Researcher: The target is a bacterial ABM domain-containing protein: MIIILARINVRPEKRRELRLTFQAIVEQLRKERGCLRANFYQAAENENEFLVVEEWATHKDTNDHLASDLITVLIGAGSLMVRPPEIMIHTVNNSKKFGSDYQ

The starting antibody Fv, with heavy chain (HC) and light chain (LC) each numbered sequentially, is: VH: QVQLVQSGAEVKKPGASVKVSCKASGYTFTSYSMSWVRQAPGQGLEWMGVILLGILTIYAQKLQGRVTMTTDTSTSTAYMELRSLRSDDTAVYYCARGRTTGDAVWGQGTTVTVSS VL: DIQMTQSPSSLSASVGDRVTITCRASEDIIFFLSWYQQKPGKAPKLLIYAASRLATGVPSRFSGSGSGTDFTLTISSLQPEDFATYYCQQGFNGFTFGQGTKLEIK

Computed backbone of the complex, before any changes:
Amino acid sequence: MIIILARINVRPEKRRELRLTFQAIVEQLRKERGCLRANFYQAAENENEFLVVEEWATHKDTNDHLASDLITVLIGAGSLMVRPPEIMIHTVNNSKKFGSDYQ
Amino acid sequence: QVQLVQSGAEVKKPGASVKVSCKASGYTFTSYSMSWVRQAPGQGLEWMGVILLGILTIYAQKLQGRVTMTTDTSTSTAYMELRSLRSDDTAVYYCARGRTTGDAVWGQGTTVTVSS
Amino acid sequence: DIQMTQSPSSLSASVGDRVTITCRASEDIIFFLSWYQQKPGKAPKLLIYAASRLATGVPSRFSGSGSGTDFTLTISSLQPEDFATYYCQQGFNGFTFGQGTKLEIK
Repeated sequence: MIIILARINVRPEKRRELRLTFQAIVEQLRKERGCLRANFYQAAENENEFLVVEEWATHKDTNDHLASDLITVLIGAGSLMVRPPEIMIHTVNNSKKFGSDYQ
Repeated sequence: QVQLVQSGAEVKKPGASVKVSCKASGYTFTSYSMSWVRQAPGQGLEWMGVILLGILTIYAQKLQGRVTMTTDTSTSTAYMELRSLRSDDTAVYYCARGRTTGDAVWGQGTTVTVSS
Repeated sequence: DIQMTQSPSSLSASVGDRVTITCRASEDIIFFLSWYQQKPGKAPKLLIYAASRLATGVPSRFSGSGSGTDFTLTISSLQPEDFATYYCQQGFNGFTFGQGTKLEIK
């Protein structure tokens, strides 16, 4: 499983445009092969901070996604941001649900 | 099948405007980005701008202020308007569905001639 | 805007030859580079995307390589239908094209 985290700081006057753009991005992500989850979150403590969380089933599905238009949309949306988005890609070797170890 | 069908050829005078249409079919219009690209006679390809997912528009710096790209999602049609035309705007204008996944689709091209 | 410089601007080659065309970006574009083929009077045709991925229906004699700023298109054995103009295009910031490389029959 692969997790992609994009950390975003929007220019305050562009917040509405960024929100609409990223709502459309996550709708498209959920339709892509191997996308397990895609969400766009606004920080409760700072209305100008956002997080995109993507979960992908396989490395192949992730690499196809990274070669797609949706990544270029995220990069292109940098014009709405204070600084370029910080994108981290995490390879998850093991996952367990909280509490599963007490069985 | 995916198709992009553009409006017909145009002849314009310097100072006029042109608006080229690109009607998409065979796919979900708002799921893809749409680029506009032009090619002057005997010249290379020049990227003009892109509409990302029908929402965010980015223009080439050279054309900023003279170009407007819009969409009508109800008709699955993209538009490119170029204002204050000059003779060096004479070119074939293409719409292209921009995917980096191996399924690029181009319109047939629209010839715009700007002559005095 | 990111500038894309192709080399050479033209070349002559024979059927069966191995051909290499290079493309250099003015900035790091990671792997966001595509290669297009264009024949006179036709719209461009995508050959390679994401630096090295073969587009649908493109023969395996076409290959792409590179990352960062330096990229290469290779045609391993030229066919008669491969004589055309070739363009690179970056997709990292904007979608600017190289100036093109015209491949002619020798």

Modeller: All structures and binding outcomes here are computed, and none is measured.

Researcher: The first mutant combines HC L53T and G98N. Leu53 rests against target Ala24, Ile25, Gln28, Leu70 and Val73, while Gly98 grazes Asp69. I claim it binds better than the starting sequence. Agree or disagree?

Modeller: Disagree; predicted binding is far worse, with no reliable placement on the target. Threonine may be too short and polar for that largely hydrophobic patch, though Asn98 could share the blame.

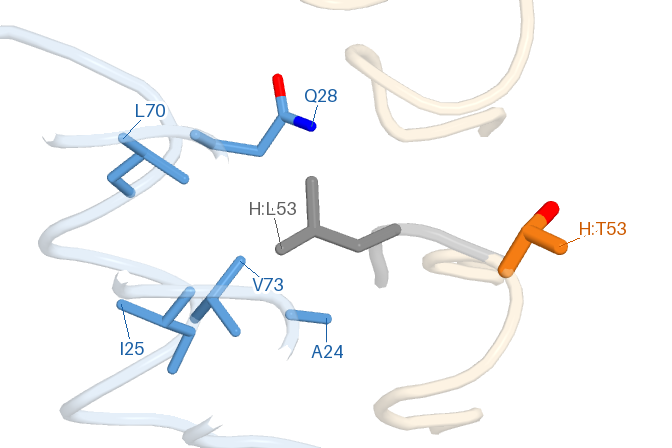
HC L53T overlaid on the earlier pose near target Ala24, Ile25, Gln28, Leu70 and Val73, with the old side chain gray, the new orange and target residues blue. Here and below, any dashes link polar atoms that lie close in one sampled model; the text goes by what most predictions agree on, which may be fewer bonds.

Researcher: HC Leu56 contacts target Ala77. HC Arg99 forms a salt bridge with target Glu32 and hydrogen-bonds through its backbone to Asp69. How would L56D with R99E change the interaction?

Modeller: They are predicted to weaken it greatly, leaving the pose uncertain. Glu99 would face acidic neighbours, and Asp56 would put charge into a nonpolar contact. Either could be costly.

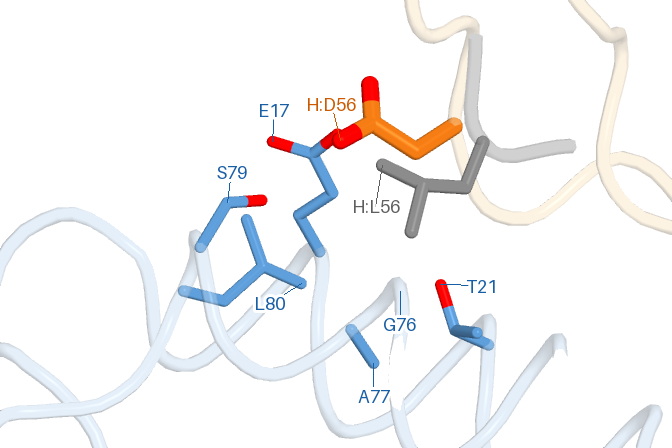
HC L56D overlaid on the earlier pose near target Thr21, Ala77 and Leu80.

Researcher: Should I expect HC R99Y alone, replacing that salt-bridging arginine, to leave binding intact or change it?

Modeller: Expect a change for the better, and this mutant becomes the parent sequence. Tyr99 lies against target Ser68 and Asp69, and the pose shifts. HC Ser33 gains a hydrogen bond to target Asp69, while HC Val50 and Leu52 reach target Val73 and Leu70. The new fit apparently outweighs losing the salt bridge and some other contacts, including HC Ser31's bond to target Gln28.

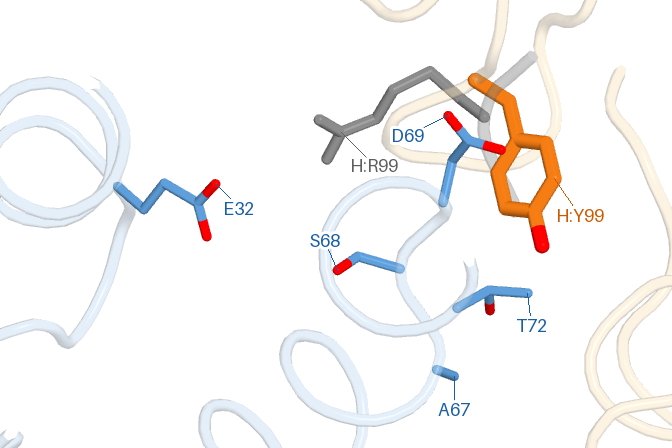
HC R99Y with target Glu32, Ser68 and Asp69.

Researcher: HC Thr100 now has no consistent contact, and LC Phe92 leans on target Ile75. Is HC T100G with LC F92Y likely to hurt?

Modeller: No, the pair is predicted to help, and both join the parent sequence. Tyr92 keeps the Ile75 contact, Gly100 brushes target Asp69, and HC Tyr99 gains hydrogen bonds to target Thr72 and the Ala67 backbone. Glycine may let the loop settle closer, but neither substitution can be credited separately.

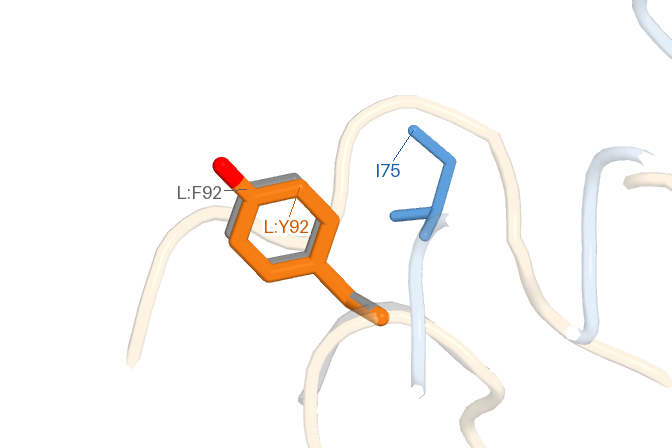
LC F92Y with target Ile75.

Researcher: HC Gly98 and LC Asn93 only skim target Asp69 and Gly76, respectively. I claim HC G98Y with LC N93R beats the parent sequence. Agree?

Modeller: Disagree; it is predicted to bind worse. Tyr98 reaches target Thr72, and Arg93 grazes target Ser79 and Pro84. However, HC Tyr99 loses its hold on target Ala67 and Ser68, perhaps because a bulky neighbour disturbs it.

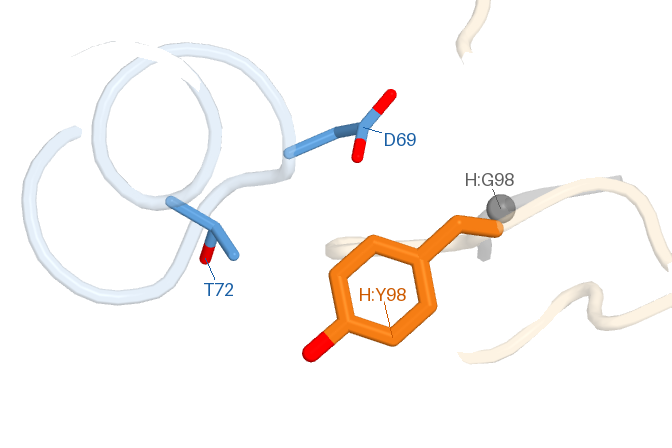
HC G98Y with target Asp69 and Thr72.

Researcher: HC Leu52 sits against target Leu70, Val73 and Leu74, and HC Leu53 against Ala24, Ile25 and Leu70. How would L52V with L53M affect binding?

Modeller: They would weaken it sharply, by prediction. Val52 hardly reaches Leu70 and Val73, Met53 finds no lasting contact, and HC Ile55 and Leu56 lose contacts too. Both replacements are hydrophobic, so this patch seems to demand the right length and shape as well.

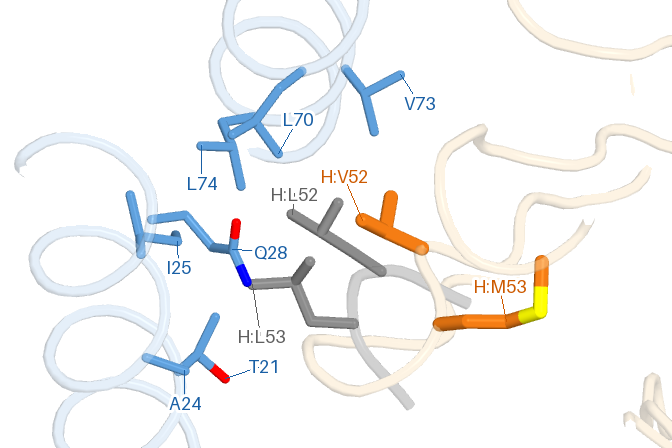
HC L52V and L53M with target Ala24, Ile25, Leu70, Val73 and Leu74.

Researcher: LC Gly94 shares a backbone-to-backbone hydrogen bond with target Gly76. Should I expect G94D to preserve binding or change it?

Modeller: Expect it to stay about the same, so the parent sequence stands. Asp94 keeps only a glancing contact with Gly76, suggesting that the bond contributes little.

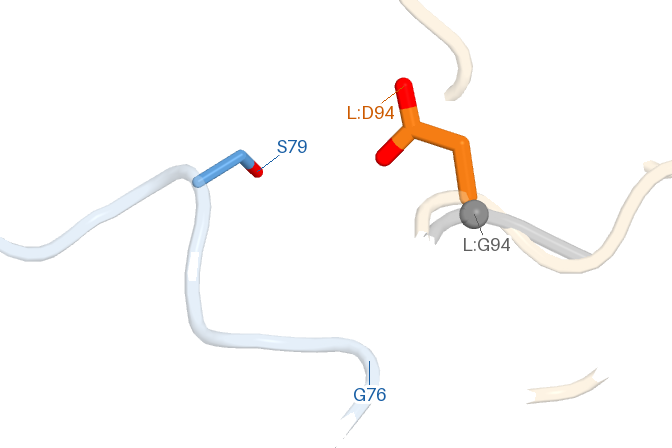
LC G94D with target Gly76 and Ser79.

Researcher: LC Phe31 touches target Leu66 and Ala67, and LC Gly91 lightly meets Thr72, Ile75 and Gly76. Is F31Y with G91Q likely to hurt?

Modeller: No, predicted binding improves, and both are carried forward. Tyr31 stays against Leu66 and hydrogen-bonds to its backbone, while Gln91 just brushes Thr72. HC contacts rearrange too: Ser31 regains target Gln28, and Ser33 loses target Asp69. The added hydroxyl is a plausible contributor, though its effect is not isolated.

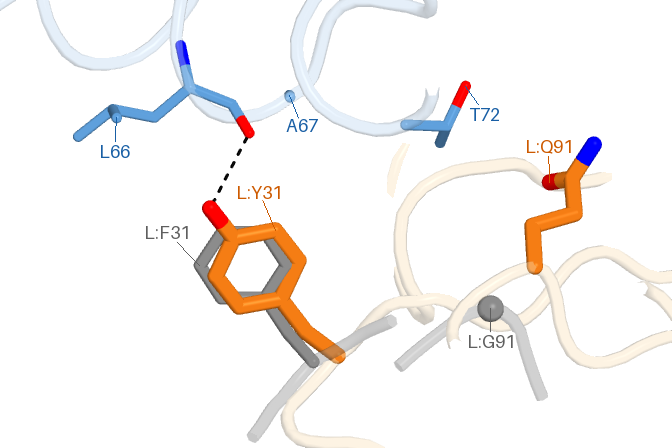
LC F31Y and G91Q with target Leu66, Ala67 and Thr72.

Researcher: LC Phe32 covers target Ile71, Thr72 and Ile75, while LC Phe95 grazes Thr72. My claim is that F32Y with F95M binds better. Agree?

Modeller: Disagree; it is predicted to be about equal, and neither is kept. Tyr32 bonds to the target's Leu66 backbone and retains Thr72 and Ile75, but gives up Ile71. Met95 contacts target Val73. With HC contacts also reshuffled, gains and losses may cancel.

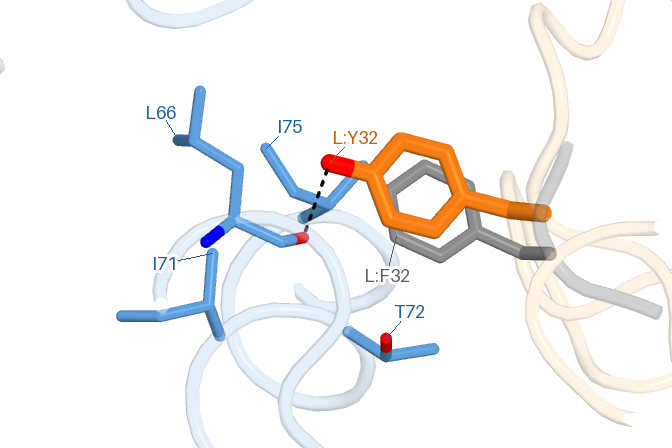
LC F32Y with target Leu66, Ile71, Thr72 and Ile75.

Researcher: HC Leu56 now nestles among target Glu17, Thr21, Ala77 and Leu80, and LC Tyr92 contacts Ile75. How would HC L56Y with LC Y92K change the interaction?

Modeller: It is predicted to become much weaker, with no dependable pose. Tyrosine may be too bulky for the leucine's niche, and lysine swaps a ring for a charged chain beside a hydrophobic residue. Their effects cannot be separated.

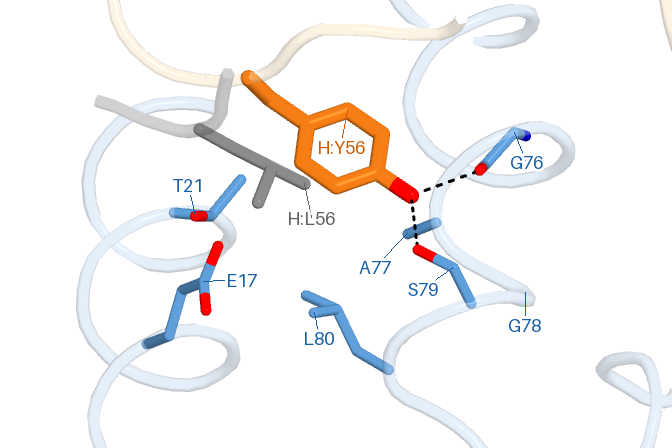
HC L56Y with target Glu17, Thr21, Ala77 and Leu80.

Researcher: HC Leu52 currently contacts target Val73 and Gly76, and HC Ile58 also meets Gly76. Should I expect L52F with I58T to change binding?

Modeller: Yes, for the better in the prediction, and both enter the parent sequence. Phe52 keeps the same partners, while Thr58 has no persistent contact. A ring might cover the flat surface around Gly76 more fully, but the contacts alone don't explain the gain.

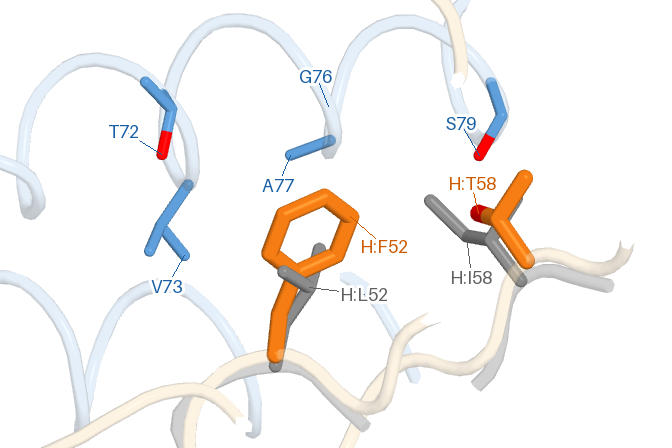
HC L52F and I58T with target Val73 and Gly76.

Researcher: HC Tyr99 lies along target Ser68 and Asp69, bonding to the Ala67 backbone and, through its own backbone, to Asp69. LC Ala50 touches target Ala67. Is HC Y99L with LC A50F likely to hurt?

Modeller: Yes, the predicted loss is large. The pose shifts, and Leu99 makes no steady contact. Phe50 reaches target Leu66 and Ala67, but HC Gly100 loses its backbone bond with target Asp69, and LC Phe32 loses target Thr72. Leucine cannot supply tyrosine's side-chain hydrogen bond, and the larger Phe50 may also displace the binder.

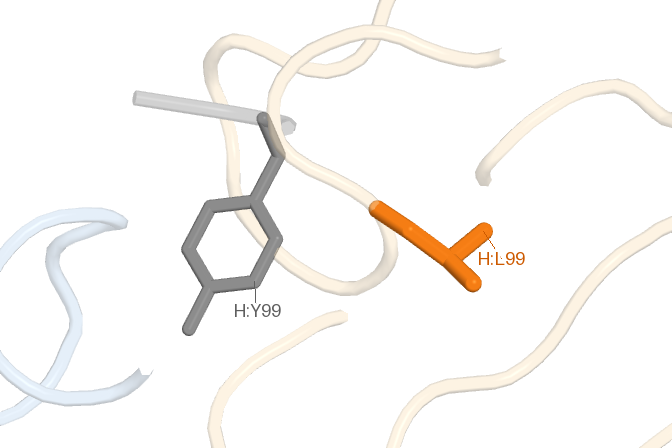
HC Y99L, with the old binder overlaid on the new pose and no target residue close enough to draw.

Researcher: HC Y99G removes that same tyrosine side chain, and LC Y31F removes the hydroxyl from the ring bonded to target Leu66. I claim this mutant binds better. Agree?

Modeller: Disagree; predicted binding is worse. Gly99 scarcely touches target Asp69, and Phe31 contacts Leu66 without the hydrogen bond. HC Gly100 and LC Tyr49 also lose target Asp69 and Ala67, respectively, so the grip on this stretch appears to loosen.

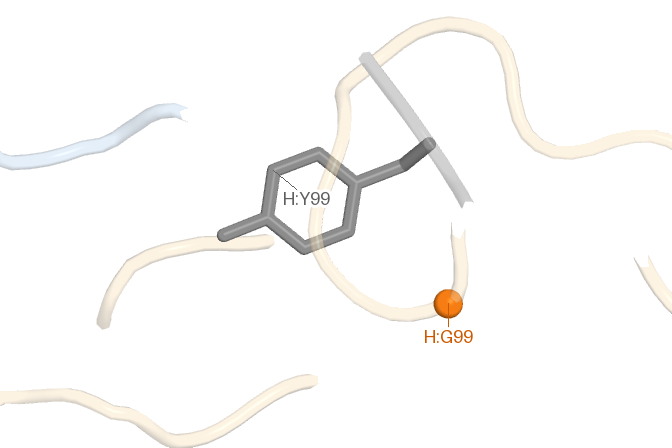
HC Y99G, with the old binder overlaid on the new pose and no target residue close enough to draw.

Researcher: How would HC Y99H with LC Y31F, replacing the same tyrosines along target Leu66 to Asp69, affect the interaction?

Modeller: It would be far weaker than the parent sequence's, by prediction. His99 retains only target Ser68, and Phe31 again lacks the bond to Leu66. HC Phe52 and Leu53 also shed contacts. Since the previous mutant shares Y31F, histidine seems even less suitable here than glycine.

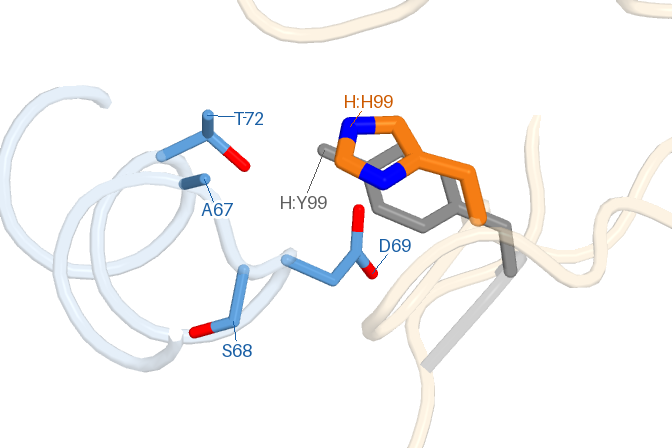
HC Y99H with target Ala67, Ser68 and Asp69.

Researcher: Now HC Y99H comes with LC F32M, which replaces the ring over target Ile71, Thr72 and Ile75. Should I expect binding to stay intact?

Modeller: No, expect it to be much worse. Yet His99 bonds to the target's Ala67 backbone and touches Asp69, and Met32 keeps phenylalanine's partners. The contacts don't account for so large a drop, though both smaller side chains may fit less snugly.

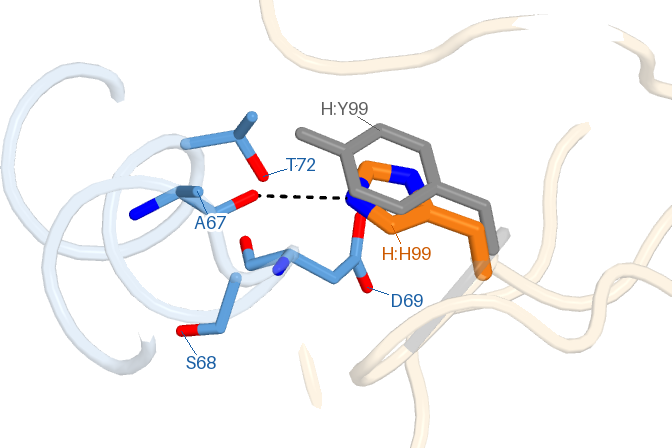
HC Y99H with target Ala67, Ser68, Asp69 and Thr72.

Researcher: LC Tyr31 bonds to target Leu66, and LC Phe32 covers Ile71, Thr72 and Ile75. Is Y31F with F32K likely to hurt?

Modeller: Yes, predicted binding falls steeply. Lys32 bonds to the backbones of target Leu66, Ala67 and Ser68 but abandons the ring's contacts. Phe31 keeps Leu66 without its bond, and HC Tyr99 loses its bond to Ala67. The new polar contacts apparently cannot make up for the lost packing and bonds.

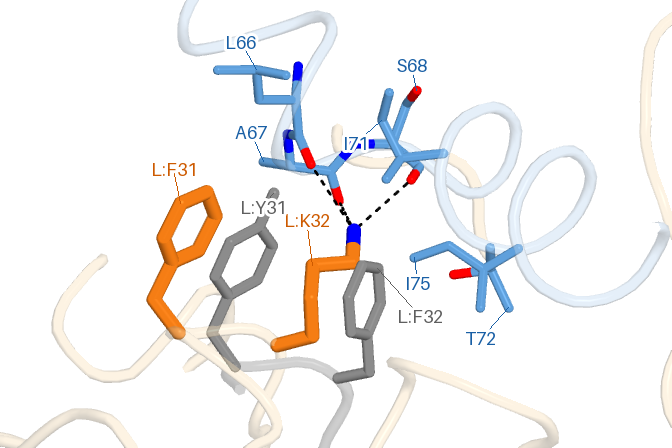
LC F32K and Y31F with target Leu66, Ala67, Ser68, Ile71, Thr72 and Ile75.

Researcher: HC Ser31 hydrogen-bonds to target Gln28. I claim S31G improves on the parent sequence. Agree?

Modeller: Disagree; the prediction is about equal, so serine stays. Gly31 only grazes Gln28, and HC Tyr99 loses its backbone bond to target Asp69. The serine's bond seems dispensable.

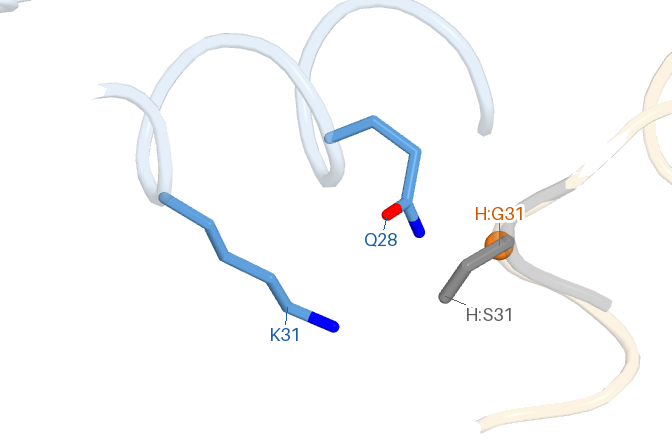
HC S31G with target Gln28 and Lys31.

Researcher: Which design is best overall?

Modeller: The one carrying HC L52F, I58T, R99Y and T100G with LC F31Y, G91Q and F92Y. It is predicted to bind far better than the start, with a confidently modelled interface. Its sequence is: VH: QVQLVQSGAEVKKPGASVKVSCKASGYTFTSYSMSWVRQAPGQGLEWMGVIFLGILTTYAQKLQGRVTMTTDTSTSTAYMELRSLRSDDTAVYYCARGYGTGDAVWGQGTTVTVSS VL: DIQMTQSPSSLSASVGDRVTITCRASEDIIYFLSWYQQKPGKAPKLLIYAASRLATGVPSRFSGSGSGTDFTLTISSLQPEDFATYYCQQQYNGFTFGQGTKLEIK

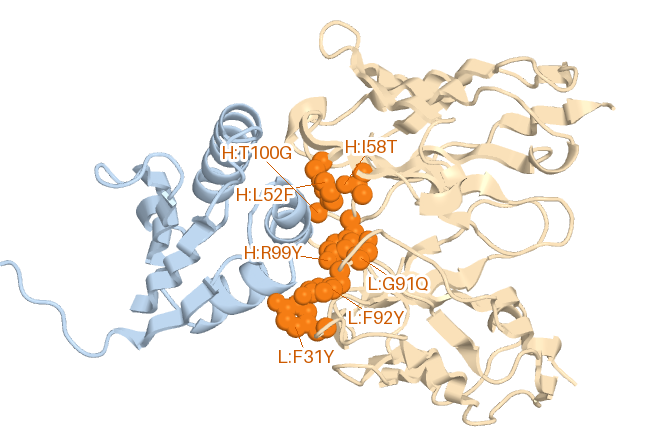
The final complex, with the target pale blue, the binder pale orange and side chains that differ from the start as orange spheres.

Researcher: What does this target want from a binder?

Modeller: The predictions favor well-fitted hydrophobic side chains against its helices. HC Phe52 covers target Val73 and Gly76, and HC Leu53 meets Ala24, Ile25 and Val73. HC Ile55 lies against target Leu20 and Thr21, and HC Leu56 against Ala77 and Leu80. Aromatic rings at LC 32 and 92 suit target Ile75.

Along target Leu66 to Asp69, they favor tyrosines at HC 99 and LC 31, which combine packing with hydrogen bonds to the target backbone. HC Gly100 adds a backbone bond with target Asp69. LC Arg53 forms a salt bridge with target Asp64, though no mutant tests its value.

HC 31 and LC 94 appear tolerant. The predictions argue against charges at HC 56, LC 32 or LC 92, against replacing HC Leu53 or Tyr99, and against enlarging HC Gly98, although each warning rests on paired substitutions.